This is a lesson in fitting a small helical protein to a mostly greasy patch on a target. The target is a WYL domain-containing protein from Desmospora, and the site lies largely on its strands. Oily side chains there sit beside glutamines and stretches of exposed backbone, whose polar groups seek hydrogen bonds. A binder must therefore cover the oily surface closely while still offering polar partners where the backbone needs them. The structures and the outcomes described here were all calculated; none was measured in a laboratory.

Target sequence: MIDETLRQAIRQEVPVQMIYLDQKGCITQRWVRVQSISRADILVYCLHKRAYRRFKRERVLAAALEDWSFSRCGMTGSTGMIGVD

Starting binder, a 68-residue minibinder: MSEEEEFKRFAKRIKEMAKKVIKKGSPEQKRLAKQFLKMVEEAEDPEKFSKGFLILAIEYLDKLLKEL

Modelled complex:
Amino acid sequence: MIDETLRQAIRQEVPVQMIYLDQKGCITQRWVRVQSISRADILVYCLHKRAYRRFKRERVLAAALEDWSFSRCGMTGSTGMIGVD
Amino acid sequence: MSEEEEFKRFAKRIKEMAKKVIKKGSPEQKRLAKQFLKMVEEAEDPEKFSKGFLILAIEYLDKLLKEL
């Protein structure tokens, strides 16, 4: 399920919202464009931080393609994408 | 339904699901569920979390409940 979502995000060039478990064991919300998927890691572009990051695949607890239903929640990682929203 | 009412409904659902995982889950499941519970209990501002995050939290907690 998660892997299929990440593959689809790459293929469709759509951002992903995810629940990511950081190094401190804390649950975080991440808003990213997935660049590539490897065996243990994924390379993402973090839209909020405007930086490339390498996430551990095992720490991605949930993921969904951004769609219009999620973008209704406001300006946090909405369809506006780059920097403005 | 307003966005504030919708947030309260999602948060209530998350609290209920998290409490069930805390009661019956493995130590790791309990640890994660406690974080979701704390997040929604401490988030008095609906704009703290996006609707998308709340939906993902519900989906993840549902997955944990099915693993019990």
């Amino acid at each position: 399920m998660i892997d299929e979502t990440l593959r689809q995000a790459i293929r469709q060039e759509v951002p992903v919202q995810m629940i990511y478990l950081d190094q401190k064991g804390c649950i975080t919300q991440r808003w990213v464009r997935v660049q590539s998927i490897s065996r243990a890691d994924i390379l993402v572009y973090c839209l909020h931080k405007r930086a490339y990051r390498r996430f551990k695949r095992e720490r991605v607890l949930a993921a969904a393609l951004e769609d219009w239903s999620f973008s209704r929640c406001g300006m946090t990682g909405s369809t506006g994408m780059i920097g403005v929203d | 339904m307003s966005e504030e009412e919708e947030f309260k409904r999602f948060a209530k659902r998350i609290k209920e699901m998290a409490k069930k995982v805390i009661k019956k889950g493995s130590p790791e499941q309990k640890r994660l569920a406690k974080q979701f519970l704390k997040m929604v209990e401490e988030a008095e501002d609906p704009e703290k979390f996006s609707k998308g995050f709340l939906i993902l939290a519900i989906e993840y907690l549902d997955k944990l409940l099915k693993e019990l």

In the starting model, helices 2 and 3 of the binder did most of the work. On helix 2, Leu32, Phe36 and Met39 packed against the target's Ile27, with Phe36 also reaching Ile19. Arg31 and Gln35 hydrogen-bonded to target backbone, Arg31 at Gly25 and Gln35 at both Gly25 and Ile27. Ser50, in the loop before helix 3, hydrogen-bonded to the target's Gln29. On helix 3, Phe53 covered Ile19 and Gln29, Tyr60 lay on Leu61, and Leu56 nestled among Gln17, Met18, Ile19 and the alanines 62 to 64. This was the first parent sequence.

The first mutant carried four changes: leucine 32 to isoleucine, phenylalanine 36 to threonine, alanine 57 to methionine and tyrosine 60 to histidine. In the parent sequence, Leu32 and Phe36 covered the target's Ile27, Tyr60 covered Leu61, and Ala57 just grazed Ile19. The mutant was predicted to bind far worse, so the parent sequence was kept. The model gave no trustworthy placement on the target, so there are no new contacts to read. Replacing Phe36 with small, polar threonine probably removed useful oily surface, but the four changes cannot be separated.

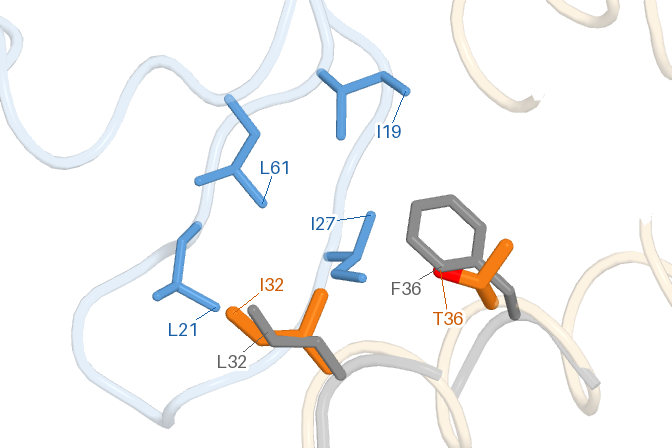
Leucine 32 to isoleucine and phenylalanine 36 to threonine, with the old side chains in gray, the new ones in orange and the target's Ile19, Leu21, Ile27 and Leu61 in blue. Dashes in these pictures mark polar contacts in a single prediction; some don't hold up in repeat predictions, and the text doesn't count them.

The next mutant had one change, serine 50 to leucine, in the loop where Ser50 hydrogen-bonded to the target's Gln29. By the score it was level with the parent sequence, which was retained. Leu50 gave up the hydrogen bond and packed on the target's Gln17 and Trp31 instead, while the binder shifted its position. Oily contact may have paid for the lost polar one.

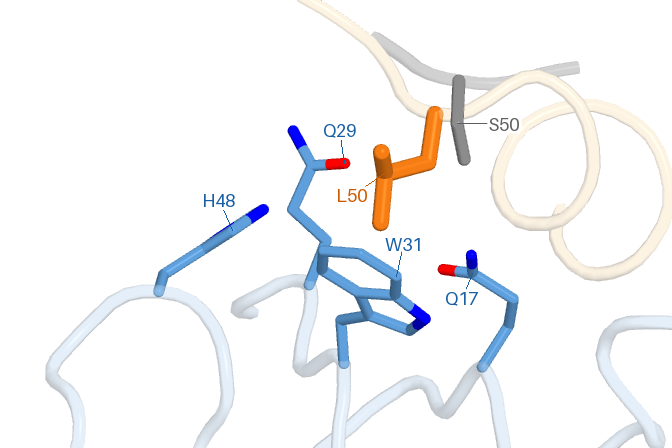
Serine 50 to leucine near the target's Gln17, Gln29, Trp31 and His48, with the old binder laid onto the new pose.

Leucine 32 to alanine came next, on helix 2, where Leu32 packed on the target's Ile27. The change is predicted to be damaging, and the parent sequence stood. Ala32 made only slight contact with Ile27, and the pose moved. The likely reason is size: alanine has too little side chain to cover the oily surface that leucine had covered.

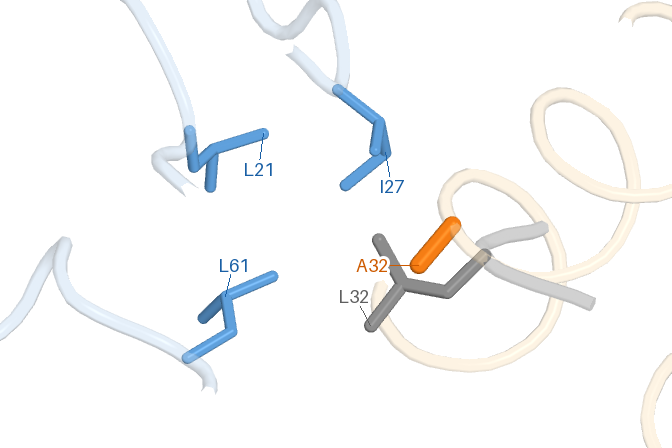
Leucine 32 to alanine beside the target's Leu21, Ile27 and Leu61.

Three changes were then combined: phenylalanine 36 to leucine, serine 50 to glycine and lysine 51 to tyrosine. Phe36 had packed on the target's Ile19 and Ile27, Ser50 had hydrogen-bonded to Gln29, and Lys51, at the start of helix 3, had no steady contact. Together they were predicted to be tolerated, with no real gain or loss, and the parent sequence was not replaced. Leu36 kept Ile27 but lost Ile19, Gly50 touched nothing steadily, and neither did Tyr51. Leucine is still oily, which may explain why helix 2 held on, though the pose shifted and one change could have masked another.

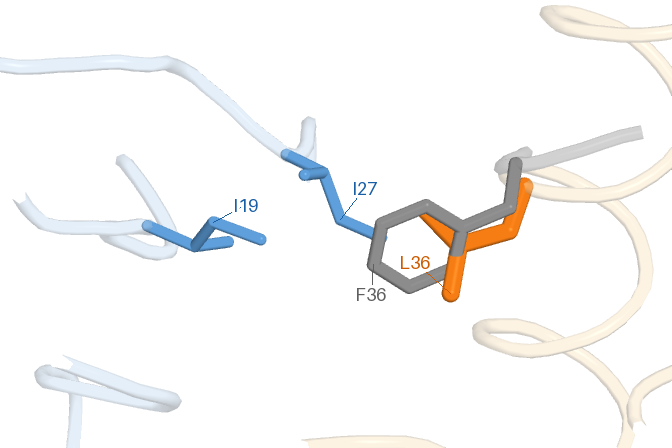
Phenylalanine 36 to leucine facing the target's Ile19 and Ile27.

Isoleucine 55 to valine altered a helix 3 residue that had no steady contact with the target. The mutant ranked about equal to the parent sequence, which carried on unchanged. Val55 made no steady contact either. A small trim between two similar oily side chains, away from the main contacts, would be expected to matter little.

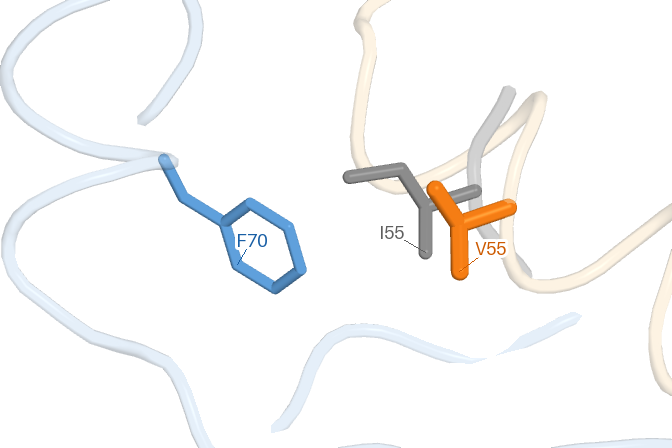
Isoleucine 55 to valine, with the target's Phe70 drawn.

Another mutant combined phenylalanine 10 to tyrosine and glutamate 16 to arginine on helix 1 with glutamine 29 to glutamate and methionine 39 to arginine on helix 2. Only Met39 had touched the target, packing on Ile27. This mutant was superior by the score and became the new parent sequence. Arg39 still packed on Ile27 and added a hydrogen bond to that residue's backbone, while Leu32 lost its contact with Ile27 as the pose shifted. Arginine's long side chain can plausibly offer both oily and polar contact, but the other three changes may have contributed to the predicted gain.

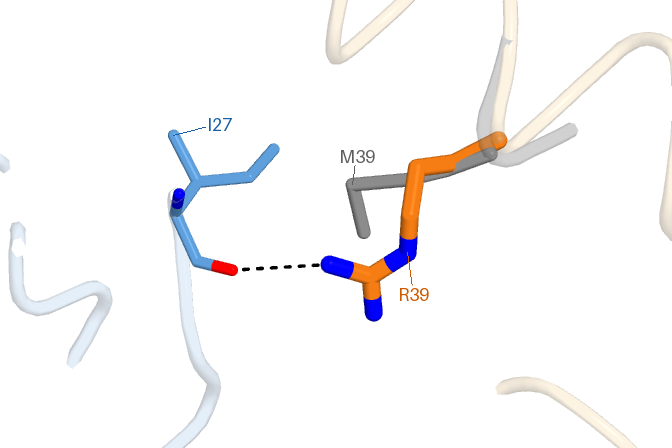
Methionine 39 to arginine at the target's Ile27.

On that parent sequence, isoleucine 14 became valine, leucine 32 became isoleucine and aspartate 62 became glutamate. Residues 14, on helix 1, and 62, on helix 3, had no steady contact; Leu32 now packed on the target's Leu21. A predicted gain followed, and this mutant became the parent sequence. Ile32 kept the contact with Leu21, and Phe53 added Ile27, although Arg31 let go of Gly25. Isoleucine is as oily as leucine and similar in size, so it could fill the same role, but the contacts do not show which change brought the gain.

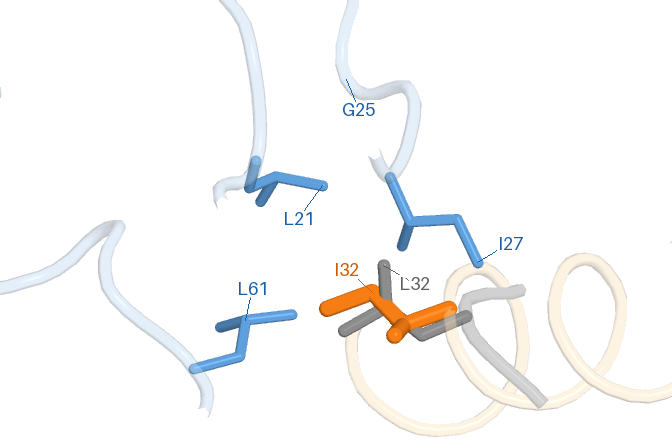
Leucine 32 to isoleucine near the target's Leu21, Gly25, Ile27 and Leu61.

The following mutant joined glutamine 35 to glutamate, arginine 39 to phenylalanine and leucine 56 to phenylalanine. Gln35 hydrogen-bonded to the backbone of the target's Gly25 and Ile27, Arg39 to that of Ile27, and Leu56 packed among Gln17, Met18, Ile19 and the three alanines. The mutant ranked far lower, and the parent sequence stayed in place. No reliable pose emerged. Lost polar partners on helix 2 and a bulkier side chain at 56 are both reasonable suspects, and this mutant cannot tell them apart.

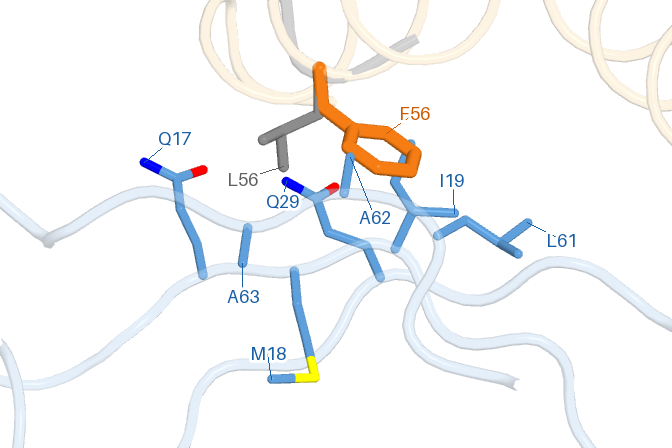
Leucine 56 to phenylalanine, laid onto the earlier pose near the target's Gln17, Met18, Ile19, Gln29, Leu61, Ala62 and Ala63.

Leucine 56 to tyrosine then tested that helix 3 position alone, with the same contacts at stake from Gln17 through Ala64. The change is predicted to be severely damaging, and the parent sequence held. Again the model could not place the binder with confidence. Tyrosine is larger than leucine and carries a polar hydroxyl, so it probably suits this closely packed, oily spot poorly.

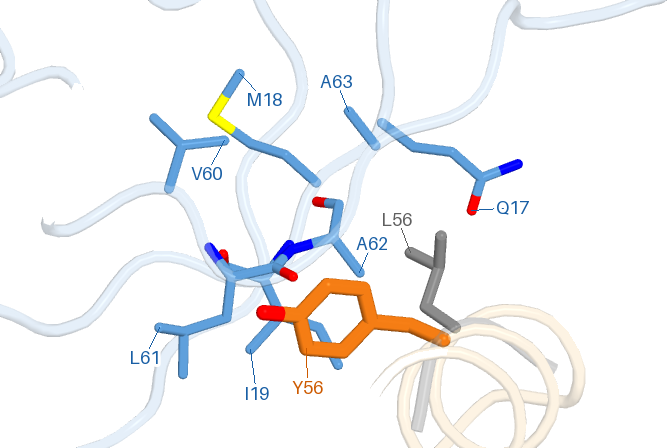
Leucine 56 to tyrosine, laid onto the earlier pose near the target's Gln17, Met18, Ile19, Val60, Leu61, Ala62 and Ala63.

Tyrosine 60 to asparagine, also on helix 3, replaced the side chain that packed on the target's Leu61. It was far inferior by the score, leaving the parent sequence as it was. No dependable pose remained to inspect. Asparagine is small and polar and has no aromatic ring, so it likely could not cover Leu61 as tyrosine did.

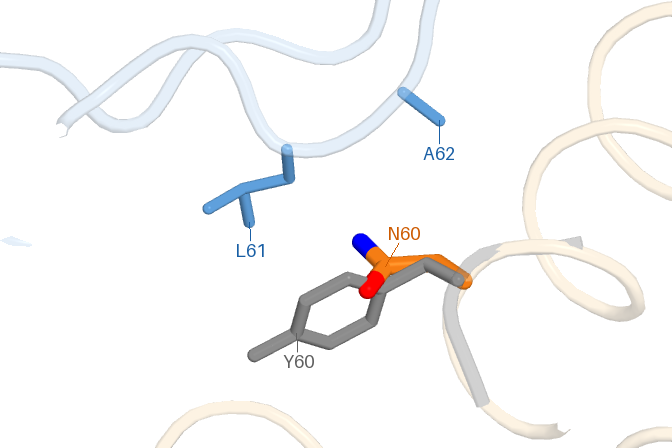
Tyrosine 60 to asparagine, laid onto the earlier pose near the target's Leu61 and Ala62.

Three helix 2 changes came together next: glutamine 35 to arginine, phenylalanine 36 to leucine and arginine 39 to methionine. Gln35 and Arg39 hydrogen-bonded to target backbone, and Phe36 packed on Ile19 and Ile27. The mutant is predicted to bind much worse, so the parent sequence remained. Arg35 kept a hydrogen bond at Gly25 but not at Ile27, Leu36 lost Ile19, and Met39 packed on Ile27 without a hydrogen bond. The combined loss of polar contact at Ile27 may be the cause, though no single change can be blamed.

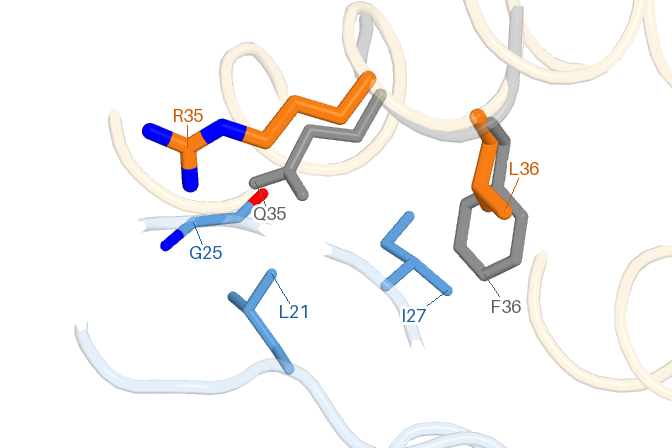
Glutamine 35 to arginine and phenylalanine 36 to leucine near the target's Leu21, Gly25 and Ile27, with the old binder laid onto the new pose.

Leucine 64 to valine fell near the end of helix 3, at a residue with no steady target contact. It is predicted to be advantageous, and the mutant became the parent sequence. Val64 did not touch the target steadily either, but Ile32 now also packed on Leu61, and Glu59 on Ala62. The smaller side chain may have let the binder settle slightly differently; the contacts do not show how.

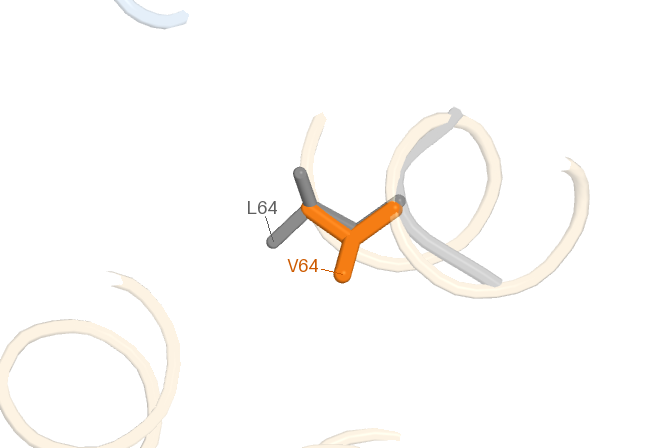
Leucine 64 to valine, with the old binder laid onto the new pose and no target residue close enough to be drawn.

Leucine 56 to serine returned to the position packed among Gln17, Met18, Ile19 and Ala62 to Ala64. A large predicted loss resulted, and the parent sequence was kept. Ser56 touched only Ile19. Ser50 gained a hydrogen bond to the target's Gln17, and so did the binder's backbone at Phe53, while Glu59 lost Ala62. Serine is small and polar, so it probably left the oily surface uncovered, and the new hydrogen bonds did not make up for that.

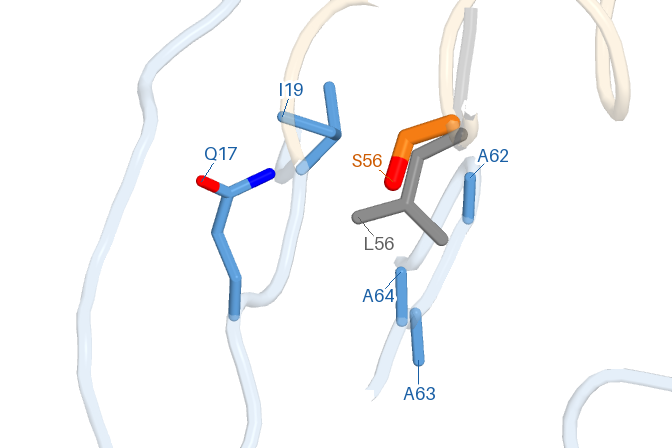
Leucine 56 to serine near the target's Gln17, Ile19, Ala62, Ala63 and Ala64, with the old binder laid onto the new pose.

Glutamine 35 to glutamate, now on its own, changed the helix 2 residue that hydrogen-bonded to the backbone of Gly25 and Ile27 and packed on Cys26 and Ile27. The mutant ranked lower, and the parent sequence went forward. Glu35 kept only its packing on Ile27, although Arg31 recovered a hydrogen bond to the backbone of Gly25. The two side chains are nearly the same size, so the negative charge is the likely culprit.

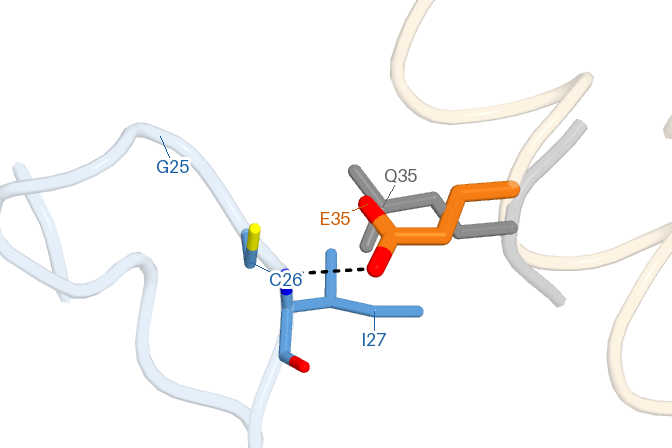
Glutamine 35 to glutamate at the target's Gly25, Cys26 and Ile27.

A further mutant put glutamate 3 to phenylalanine on helix 1 together with glutamine 35 to methionine and arginine 39 to leucine. Glu3 had no steady contact, while Gln35 and Arg39 held their backbone hydrogen bonds. It is predicted to be far worse, and the parent sequence survived. Phe3 packed on the target's Arg72, Met35 on Ile27, and Leu39 on Ile82 instead of Ile27; Arg31 bonded to the backbone of Gly25. Oily side chains at 35 and 39 could not supply the lost hydrogen bonds, a probable but not isolated cause.

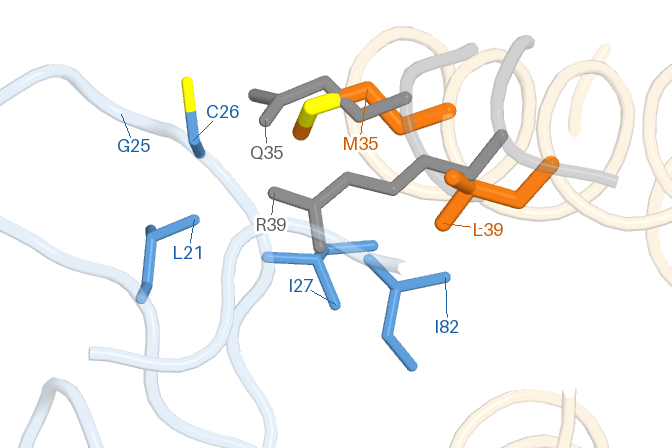
Glutamine 35 to methionine and arginine 39 to leucine near the target's Leu21, Gly25, Cys26, Ile27 and Ile82.

Glutamine 35 to serine was then joined with phenylalanine 49 to tryptophan, in the loop, and tyrosine 60 to asparagine. Gln35 held the backbone of Gly25 and Ile27, Tyr60 covered Leu61, and Phe49 had no steady contact. The score dropped heavily, and the parent sequence was left untouched. The binder could not be placed reliably. Asparagine at 60 had been severely damaging by itself in an earlier parent sequence, so it may account for much of the loss; the parts played by the other two are unknown.

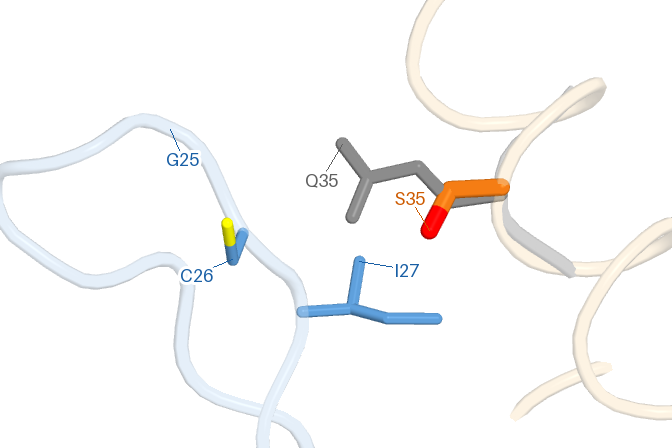
Glutamine 35 to serine, laid onto the earlier pose at the target's Gly25, Cys26 and Ile27.

Glutamine 35 to asparagine was combined with lysine 48 to phenylalanine, in the loop, and tyrosine 60 to isoleucine. Gln35 and Tyr60 had the contacts just described, and Lys48 only brushed the target's Ile82. This mutant too was far inferior by the score and did not displace the parent sequence. No confident placement was found. Asparagine is shorter than glutamine, and isoleucine lacks an aromatic ring, so either might have weakened the fit, but the changes were not tested separately.

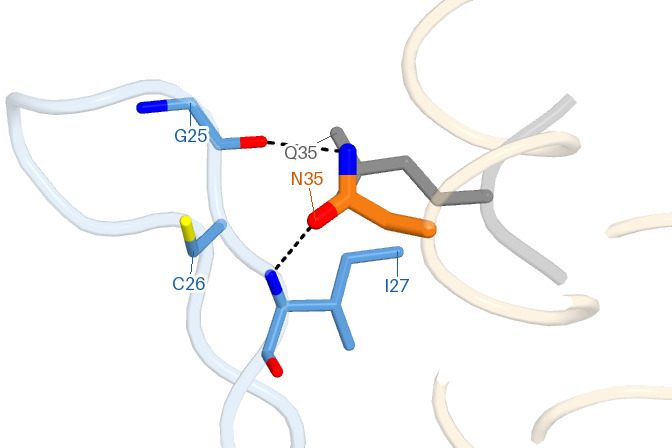
Glutamine 35 to asparagine at the target's Gly25, Cys26 and Ile27.

The best design overall was the mutant that added leucine 64 to valine to the changes already carried forward, and it is predicted to bind far better than the starting binder.

Best design: MSEEEEFKRYAKRVKRMAKKVIKKGSPEEKRIAKQFLKRVEEAEDPEKFSKGFLILAIEYLEKVLKEL

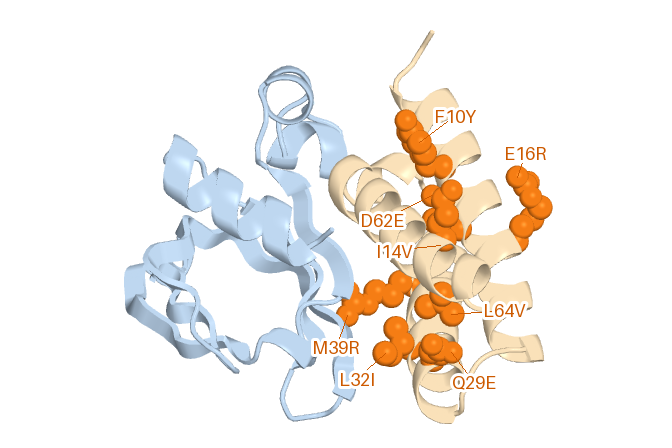
The whole final complex, with the target in pale blue, the binder in pale orange and the side chains that differ from the start as orange spheres.

What this target wants, by these predictions, is an oily surface of the right size with a few well-placed polar groups. Position 56 is the clearest case: leucine is favored among the target's Ile19 and its alanines, while tyrosine and serine, each tried alone, were far worse. Position 60 favors tyrosine over Leu61; asparagine alone was severely damaging, and histidine and isoleucine appeared only in mutants that failed with other changes. Position 35 favors glutamine, which is uncharged and able to bond to the backbone of Gly25 and Ile27. Glutamate alone was worse there, and every other substitute came in a poor combination.

Position 32 needs an oily side chain larger than alanine. Leucine and isoleucine both served, although isoleucine's own effect was never isolated. Arginine at 39 is favored for pairing oily contact with a hydrogen bond at Ile27, but with less certainty, because it arrived with other changes and its replacements were also tested in company. Phenylalanine at 36 covers Ile19 and Ile27; leucine there was tolerated in one combination and part of a much worse one. Position 50 seems forgiving, since leucine was tolerated alone and glycine in company. Finally, a residue away from the interface can still matter, as valine 64 suggests. The predictions advise against small or polar side chains at 56, asparagine at 60, a negative charge at 35 and alanine at 32.